# Reading a minibinder's interface with an HPt domain-containing protein

The surface this binder covers runs from a hydrophobic patch of helices and loops, past a lysine-rich helix, to strands bearing aromatic, aliphatic and charged side chains. It belongs to an HPt domain-containing protein from Campylobacterales, and the sequence here may be one domain of that protein.

Target sequence: MLSNNFIGFDETKEYLPKDFDEFNSIIRLRQLFLSLSNNILKCTCNFTKYEQVKFAKHSLKGAFSNKILNLMPFSFIKTTKKQNINNFKLCVNSTKIINNYLNPNKKNLIFISNKNLLPVAKLISHCFVNNKMQLLIDKHLLFHEFVLKKIKKLHRDKTVIDLGDSICIKSEDFVGLKIYTSWKDIEVKKPNIKDELEDAIKSIKKGEYFQIYLAYPKNSEFTKQIPVFVDELKNKEYQIKAIPYSFRSIIKK

Starting minibinder, 64 residues: SELIELFNNAESPKDFILVVILALLTGDKDFFSYFFNDDDEEDRKDGAYREIERDFRRFRRRRR

Folding the sequences together gives this model.
Amino acid sequence: MLSNNFIGFDETKEYLPKDFDEFNSIIRLRQLFLSLSNNILKCTCNFTKYEQVKFAKHSLKGAFSNKILNLMPFSFIKTTKKQNINNFKLCVNSTKIINNYLNPNKKNLIFISNKNLLPVAKLISHCFVNNKMQLLIDKHLLFHEFVLKKIKKLHRDKTVIDLGDSICIKSEDFVGLKIYTSWKDIEVKKPNIKDELEDAIKSIKKGEYFQIYLAYPKNSEFTKQIPVFVDELKNKEYQIKAIPYSFRSIIKK
Amino acid sequence: SELIELFNNAESPKDFILVVILALLTGDKDFFSYFFNDDDEEDRKDGAYREIERDFRRFRRRRR
């Protein structure tokens, strides 16, 4: 069962967070989704322009989905010689996944492991679940990537390292600032920060970081940083803050 | 591009997903760049940016 931790689309519905409720245009919501998911979705495929998918444009009331499916890059196999085996492997696996979707009742490949798949083929395998099409992304991953990209853009004079579970910002004069991210609705009266705070306390006790941010999306109640004081750490020099990050910068006016 | 037109004309979530999949399979950088909006001055006014800059200035003074 998909939890509220996933955002995106299935064949019939949009699963978008309440942070997007003010938009009443599906095109805008799709644009915002692409803006947030850009780095996760983007893949570099070394295809020539002759290997690009071809299709005939027709009215939207035609079989638009069937035209796109018929244009899927199975034809890349025919135009790709031995020099690009990875592109061949990508096209074959992607075609097998799409063919399972088109022919759900036939005996077919039972499961294509994500092991050794290129990123696009791996993404396509996640887009076709139980013979239904979906594009759903873990919102925690989206928020982490959003914060990471924003920090890299705004703090170009500093070294930014993606540690996976956190982000580190360094300079020559400063050991480091560590940031934990989570997509949560923070309540200012009783902030639900326990899980991220536990990670921060462990990191401070190890002695490599004493300045830690807990980053969460900005909301109507959580608009300013909140200093966090931990009695367990009262004899150490440290600083922990819950910091709001706004999505407004990716919204074109 | 043809993909942007398909995006604009996609009526259902299914058709939107298919346009995205097609863009990924063809490696169409222009499609994804068209929707990427990362040049807004609004980011510099963000409280988080200012807070990080303030802390780096403060710790520089206290790095002994």
């Amino acid at each position: 069962m998909l939890s509220n931790n996933f955002i995106g689309f299935d064949e019939t519905k949009e699963y978008l967070p309440k942070d997007f409720d003010e938009f009443n245009s599906i095109i805008r919501l799709r644009q915002l989704f692409l803006s947030l998911s850009n780095n996760i979705l983007k893949c570099t495929c070394n295809f020539t322009k002759y290997e690009q998918v071809k299709f005939a444009k027709h009215s939207l009331k035609g079989a638009f989905s069937n035209k796109i499916l018929n244009l899927m890059p199975f034809s890349f196999i025919k135009t790709t010689k031995k020099q690009n085996i990875n592109n061949f492997k990508l096209c074959v696996n992607s075609t097998k996944i799409i063919n399972n979707y088109l022919n759900p009742n036939k005996k077919n490949l039972i499961f294509i492991s994500n092991k050794n798949l290129l990123p696009v083929a791996k993404l396509i395998s996640h887009c076709f679940v139980n013979n239904k099409m979906q594009l759903l992304i873990d919102k925690h991953l989206l928020f982490h990537e959003f914060v990471l990209k924003k920090i890299k853009k705004l703090h170009r004079d500093k070294t930014v390292i993606d540690l996976g579970d956190s982000i580190c910002i360094k300079s020559e004069d400063f050991v480091g600032l560590k940031i934990y991210t989570s997509w949560k609705d923070i309540e200012v009266k009783k902030p639900n920060i326990k899980d991220e705070l536990e990670d921060a306390i462990k990191s401070i006790k190890k002695g490599e970081y004493f300045q830690i941010y807990l980053a969460y999306p900005k909301n109507s109640e959580f608009t300013k940083q909140i200093p966090v004081f931990v009695d367990e750490l009262k004899n150490k020099e440290y600083q922990i803050k819950a910091i709001p990050y706004s999505f407004r910068s990716i919204i074109k006016k | 591009s043809e993909l942007i037109e398909l995006f604009n004309n996609a009526e259902s979530p299914k058709d939107f997903i298919l346009v995205v999949i097609l863009a990924l399979l063809t490696g169409d950088k222009d499609f994804f760049s068209y929707f990427f909006n990362d040049d807004d001055e609004e980011d510099r006014k963000d409280g988080a940016y200012r807070e990080i800059e303030r802390d780096f200035r403060r710790f520089r003074r206290r790095r002994r």

All structures and binding changes here come from computer prediction, and none is measured. Each variant is built on the best design so far and compared with it. Target residues are always identified as such, and all others belong to the binder.

## The acidic middle and the flanking helices

Is binding predicted to be better after Asp38Glu/Asp46Glu? No, it is about the same, and the starting design stays. These loop aspartates form salt bridges, Asp38 with target Lys153 and Asp46 with target Lys150. Glutamate keeps the charge but adds a methylene, and both bridges lapse: Glu38 only grazes target Lys153, and Glu46 brushes target Ser246. Either the bridges contribute little, or new packing elsewhere, such as Asp40 against target Leu154, compensates.

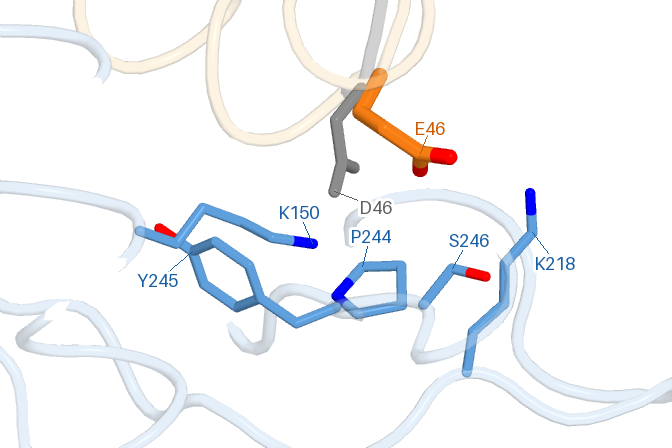
Asp46Glu near target Lys150 and Ser246, with the old side chain gray, the new one orange and target residues blue. The close-ups each come from a single predicted structure, whose polar contacts are dashed; a bond that most other predictions lack is treated as absent in the text.

Suppose Arg58Tyr/Arg60Glu is swapped in. Would that be an upgrade? No, the prediction is more of a wash, and neither edit is kept. In helix 5, Arg58 hydrogen-bonds to target Gln239 but lies near the like charge of target Lys241. Tyrosine holds no lasting contact, so losing an attraction and a repulsion together may cancel out. Position 60 engages the target as neither arginine nor glutamate.

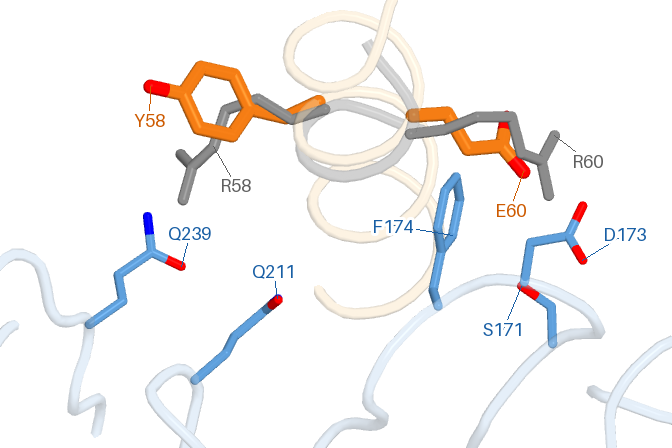
Arg58Tyr/Arg60Glu with target Asp173, Phe174, Gln211 and Gln239.

Does the Asp39Asn/Asp40Glu variant bind better or worse than the best design so far? Better, by prediction, and both edits carry forward. The aspartates, at the entrance to helix 4, scarcely reach target Lys153. Asn39 now rests against target Ser249, their backbones hydrogen-bonded, while Glu40 lies along target Lys153 and forms a salt bridge with target Arg156. Nearby, Glu42 gains a bridge to target Arg248. Longer reach at 40 and a neutral residue at 39 may seat this segment better, though their contributions cannot be separated.

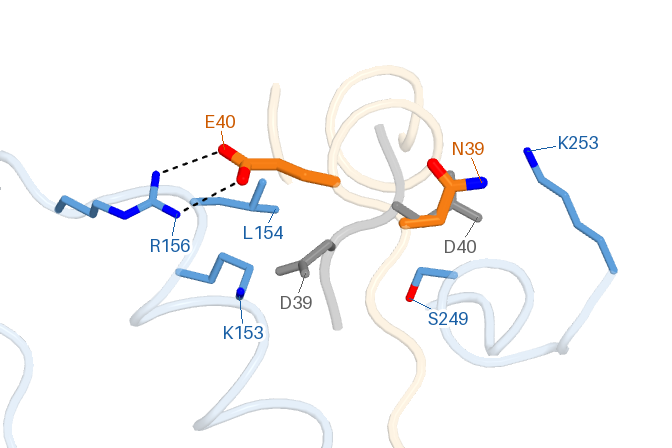
Asp39Asn/Asp40Glu with target Lys153, Arg156 and Ser249.

Assume Leu6Ala is introduced. Is binding predicted to drop? No, it stays level, and the edit is set aside. In the best design so far, Leu6 of helix 1 only skims target Leu60, so shortening it sacrifices little. The bridge from Glu42 to target Arg248 also disappears, suggesting that this pairing is dispensable.

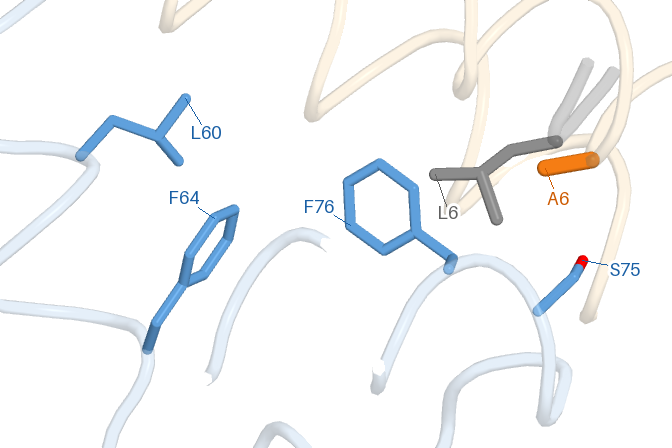
Leu6Ala with target Leu60, Phe64 and Phe76.

Is binding preserved in the Arg62Glu variant? Yes, predicted binding is essentially preserved, but without a gain Arg62 stays. The edit turns a salt bridge with target Glu237 into a meeting of negative charges. That would usually be unfavorable, but a loop near the chain's end may be mobile and solvated enough to absorb it.

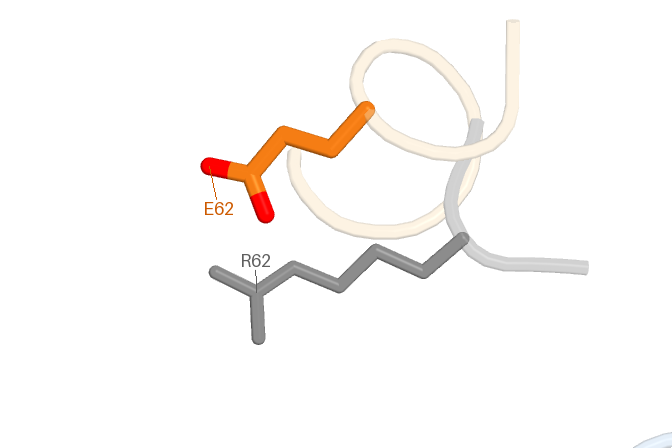
Arg62Glu, with the old binder overlaid on the new pose and no target residue near enough to draw.

## The helical patch and the strand face

If the binder carried Phe32Arg/Glu51Asp, would binding get stronger? No, it is predicted to weaken, and the pair is dropped. Phe32 in helix 3 lies against target Asn38 and Lys42, whereas arginine finds no stable partner. In helix 5, Asp51 keeps the backbone hydrogen bond to target Tyr213 but loses glutamate's packing there and its salt bridge with target Lys241. Lost aromatic surface, shorter acidic reach or both could be responsible.

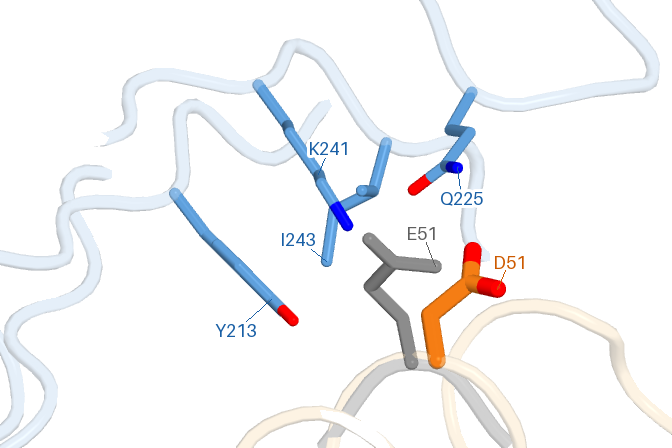
Glu51Asp with target Tyr213, Gln225 and Lys241.

Is binding better after Glu40Gln/Arg54Asp, or not? It is modelled as worse, so neither edit survives. Glutamine has glutamate's length without its charge, and it loses the bridge to target Arg156 and most of the contact with target Lys153. Asp54 in helix 5 removes a positive charge near target Lys241 but gains no partner. Since that relief ought to be harmless, the neutralized Glu40 is the likelier cause, although this variant does not isolate it.

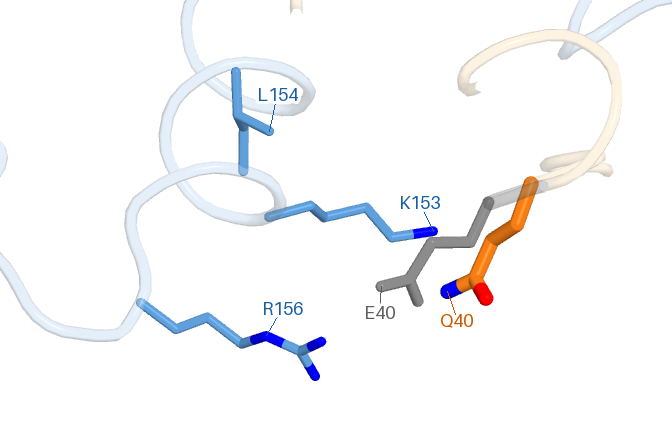
Glu40Gln with target Lys153, Leu154 and Arg156.

Would swapping in Leu24Lys be an upgrade? No, it is a predicted downgrade, and leucine stays. Leu24 in helix 2 nestles against target Leu123. Lysine keeps that contact, adds packing with target Leu41, and hydrogen-bonds to target Asn38 and the backbone of target Leu41. Those additions probably fail to repay the cost of stripping water from a charged group among leucines.

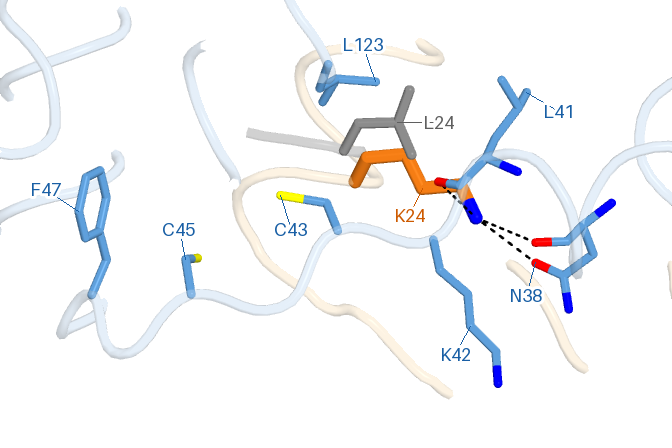
Leu24Lys with target Asn38, Leu41 and Leu123.

Should Ile52Gln/Phe56Tyr be expected to bind better or worse? Worse: computed binding drops, and both edits are discarded. On helix 5, Ile52 fits among target His155, Ile169, Leu177 and Tyr213, and Phe56 covers target Ile169, Lys170 and Ser171. Gln52 gains a hydrogen bond to target Tyr245, and Tyr56 picks up target His155 and Phe174, but neither holds target Ile169. Added polarity seems ill suited to this hydrophobic spot, with each edit's share unresolved.

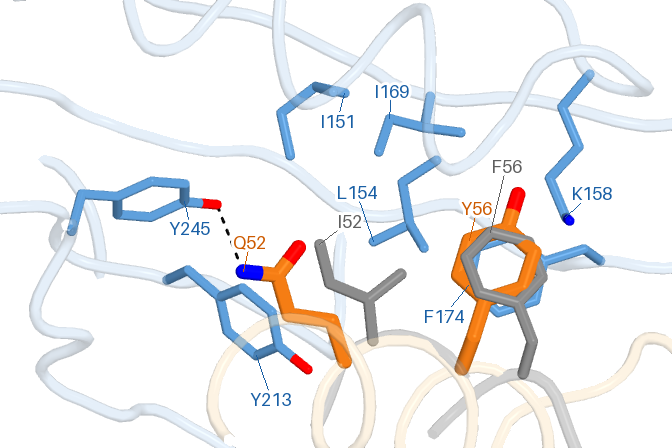
Ile52Gln/Phe56Tyr with target Ile169, Phe174, Tyr213 and Tyr245.

With Arg63Leu in place, is binding predicted to fall? No, it holds steady, and the edit is not adopted. Both side chains lean on target Phe174 from the terminal loop. Leucine presumably offers the ring a comparable surface, and the charge appears to matter little.

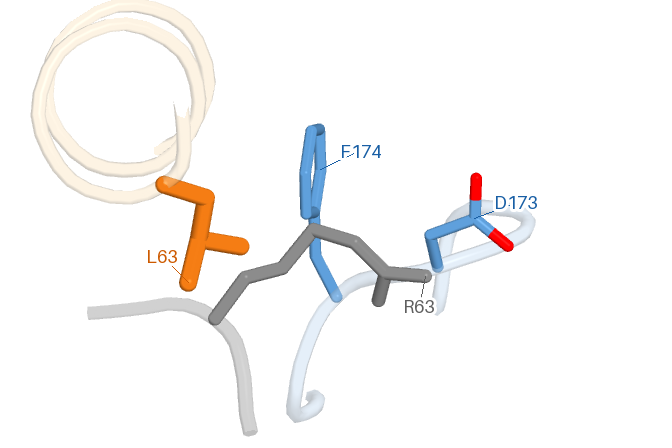
Arg63Leu beside target Asp173 and Phe174, with the old binder overlaid on the new pose.

Does the Glu53Trp variant preserve binding? No, predicted binding is reduced, so Glu53 remains. This helix 5 glutamate hydrogen-bonds to target His155 and forms a salt bridge with target Lys158, despite the nearby negative charge of target Asp157. Tryptophan touches both partners but makes neither polar interaction, which suggests that bulk is a poor substitute for them.

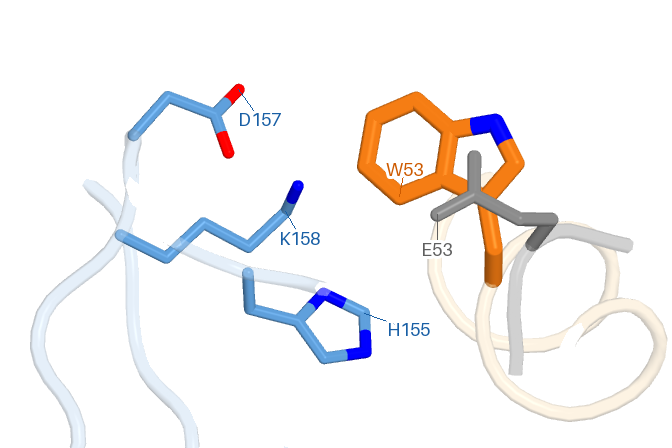
Glu53Trp with target His155, Asp157 and Lys158.

Would carrying Ile21Ser/Phe31Tyr strengthen binding? No, it is predicted to weaken greatly, and the pair is rejected. Ile21 in helix 2 sits against target Cys127 and Phe128, and Phe31 in helix 3 against target Leu34. The variant cannot be placed reliably on the target, so its contacts are unknown. Serine removes hydrophobic bulk and tyrosine adds a hydroxyl at a nonpolar contact; either might disturb the interface or the binder's own fold.

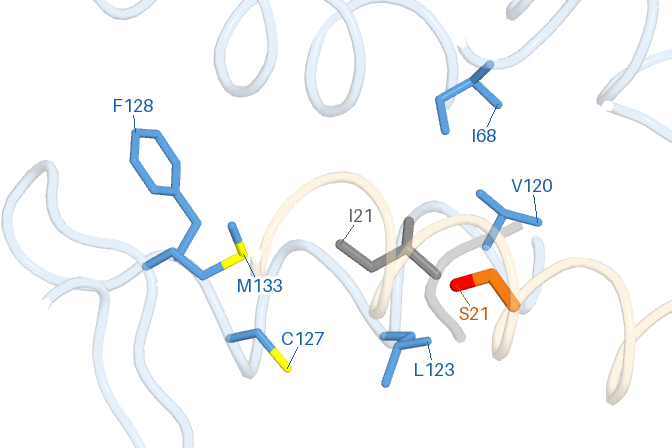
Ile21Ser with target Cys127, Phe128 and Met133.

Is binding any better after Phe32Gln/Asp46Leu? No, it is computed to be far worse, and neither edit is kept. Gln32 gives up the ring's contacts with target Asn38 and Lys42, and Leu46 gives up the bridge to target Lys150. That bridge lapses without net harm in Asp38Glu/Asp46Glu, while both variants lacking Phe32 suffer. This points toward Phe32, although placing leucine in an acidic loop may carry its own cost.

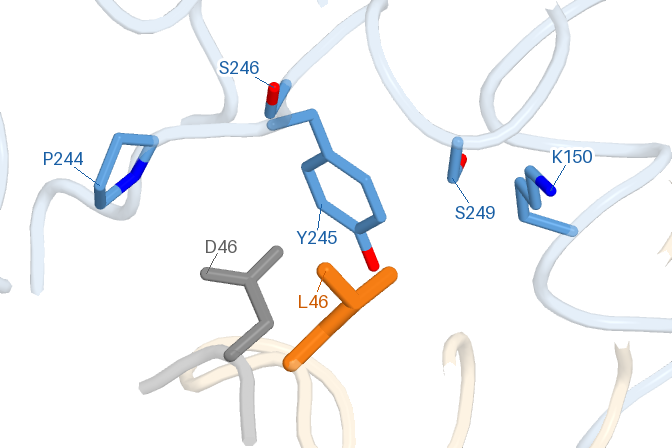
Asp46Leu with target Lys150, Tyr245 and Ser246.

Suppose Ile52Tyr goes in alone. Is that an upgrade? No, the prediction is a downgrade, and the edit is dropped. Tyrosine reaches target Ile151 and Leu154 but loses target Ile169 and the backbone hydrogen bond to target Tyr213. The binder also shifts on the target, and distant Leu25 leaves target Val120. The ring is probably too large for this site.

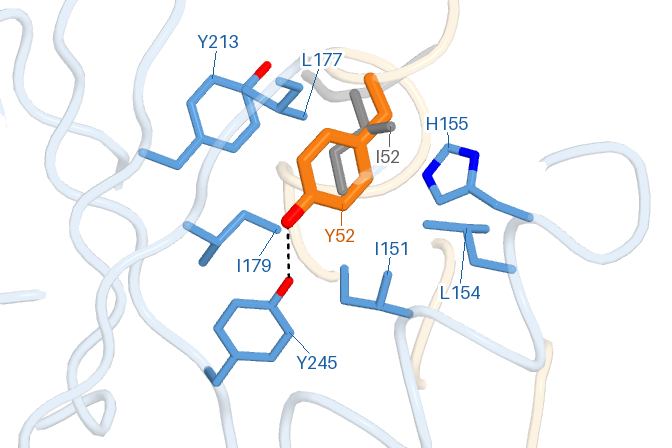
Ile52Tyr with target Ile151, Leu154, His155 and Tyr213.

## Around the tip of helix 2 and along helices 3 and 5

Does Pro13Asn bind better or worse than the best design so far? Better: predicted binding improves, and the edit carries forward. At the start of helix 2, proline simply rests against target Glu11 and Thr12. Asparagine keeps the contact with target Glu11 and hydrogen-bonds to target Glu14, target Arg30 and the backbone of target Asp10. Its amide can both donate and accept hydrogen bonds, which likely suits this mix of acidic and basic neighbors.

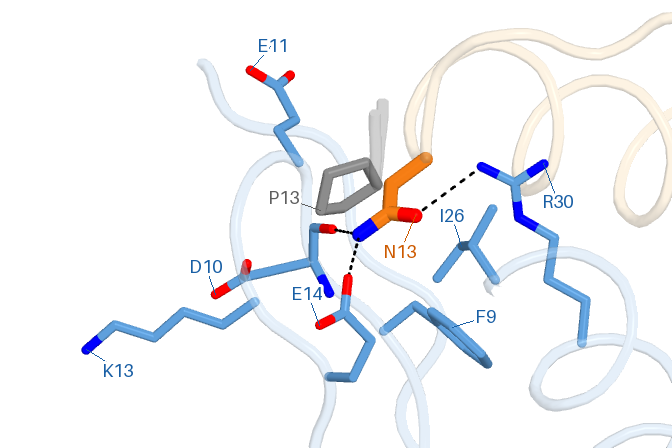
Pro13Asn with target Asp10, Glu11, Glu14 and Arg30.

Assume Phe59Arg is introduced. Is binding expected to drop? No, it is expected to stay level, and Phe59 is retained. This helix 5 ring contacts target Phe174 and Gln211. Arginine lies against target Phe174 and Phe210 and hydrogen-bonds to target Gln211, apparently an even trade.

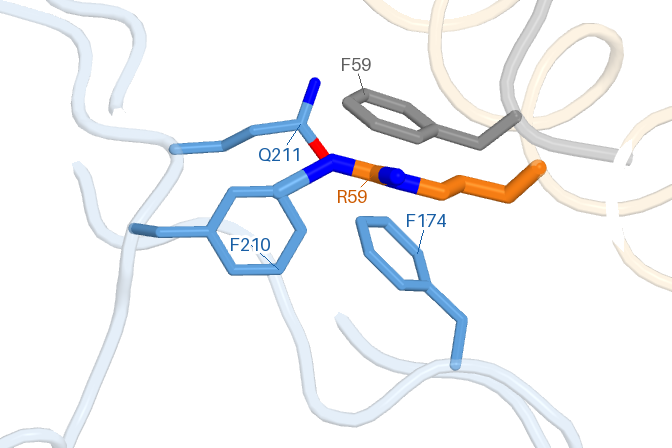
Phe59Arg with target Phe174, Phe210 and Gln211.

Is binding preserved with Leu18Asn/Arg58Asp? Yes, essentially so in the prediction, though the pair is not taken up. Asn18 in helix 2 keeps leucine's contact with target Met133 but loses target Phe64. It gains a hydrogen bond to target Tyr101 as Lys14 loses its own, so the bond merely changes hands. Asp58 removes the repulsion with target Lys241 without finding a partner, again suggesting that position 58 matters little.

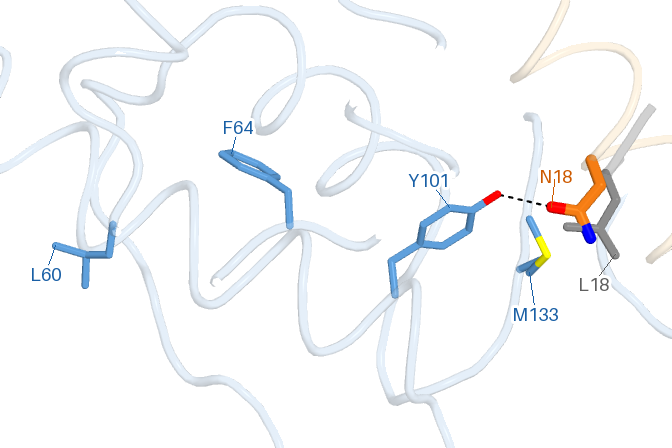
Leu18Asn with target Phe64, Tyr101 and Met133.

If the binder carried Ser33Asp/Ile52Leu, would binding get stronger? Yes, it is predicted to strengthen, and both edits are kept. Ser33 in helix 3 has no regular partner, whereas aspartate forms a salt bridge with target Lys42. Leu52 loses target Leu177 but, unlike glutamine or tyrosine, retains target Ile169, and it makes a backbone hydrogen bond to target Tyr213. Elsewhere, Asn37 gains a hydrogen bond to the backbone of target Lys252. The new bridge is a plausible source of the gain, but neither edit is tested alone.

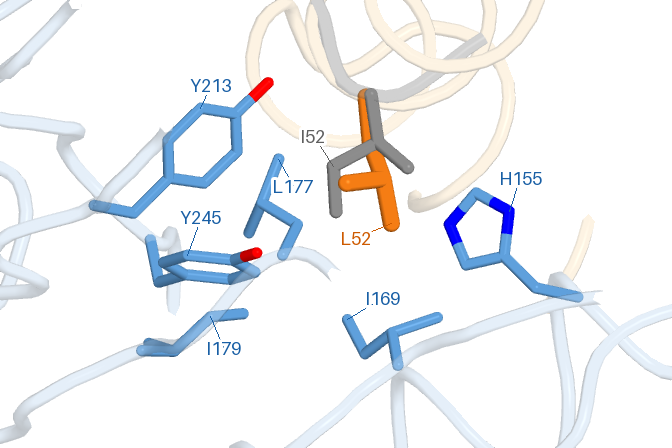
Ile52Leu with target His155, Ile169, Leu177 and Tyr213.

## The whole interface

The best design overall is Pro13Asn/Ser33Asp/Asp39Asn/Asp40Glu/Ile52Leu. It is predicted to bind far better than the start, with a confidently modelled interface.

Final sequence: SELIELFNNAESNKDFILVVILALLTGDKDFFDYFFNDNEEEDRKDGAYRELERDFRRFRRRRR

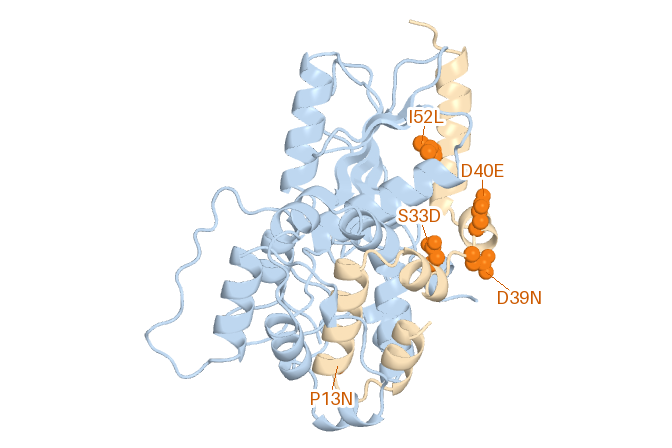
The final complex, with the target pale blue, the binder pale orange and side chains that differ from the start as orange spheres.

On the helical patch, the predictions favor hydrophobic side chains: Leu24 against target Leu123 and, judging from paired edits, Ile21 against target Phe128, with Phe31 and Phe32 around target Leu34. Phe7, Phe16 and Ile17 also pack here, though no variant tests them. On the strand face, they favor a medium-sized aliphatic residue at 52, beside Phe56, covering target Ile169.

Around these patches, they favor matched polar groups: an amide at 13 and glutamate at 53, each tested alone. Paired edits also support asparagine at 39 and acids at 33, 40 and 51 that reach target Lys42, Arg156 and Lys241, respectively. Positions 6, 58, 59, 62 and 63 are among those that tolerate the edits tried.

The predictions argue against a positive charge at 24, large rings at 52 or 53 and, less certainly, polar replacements at 21, 32 or 52. Extra contacts appear to help only when the side chain's size and chemistry suit its surroundings.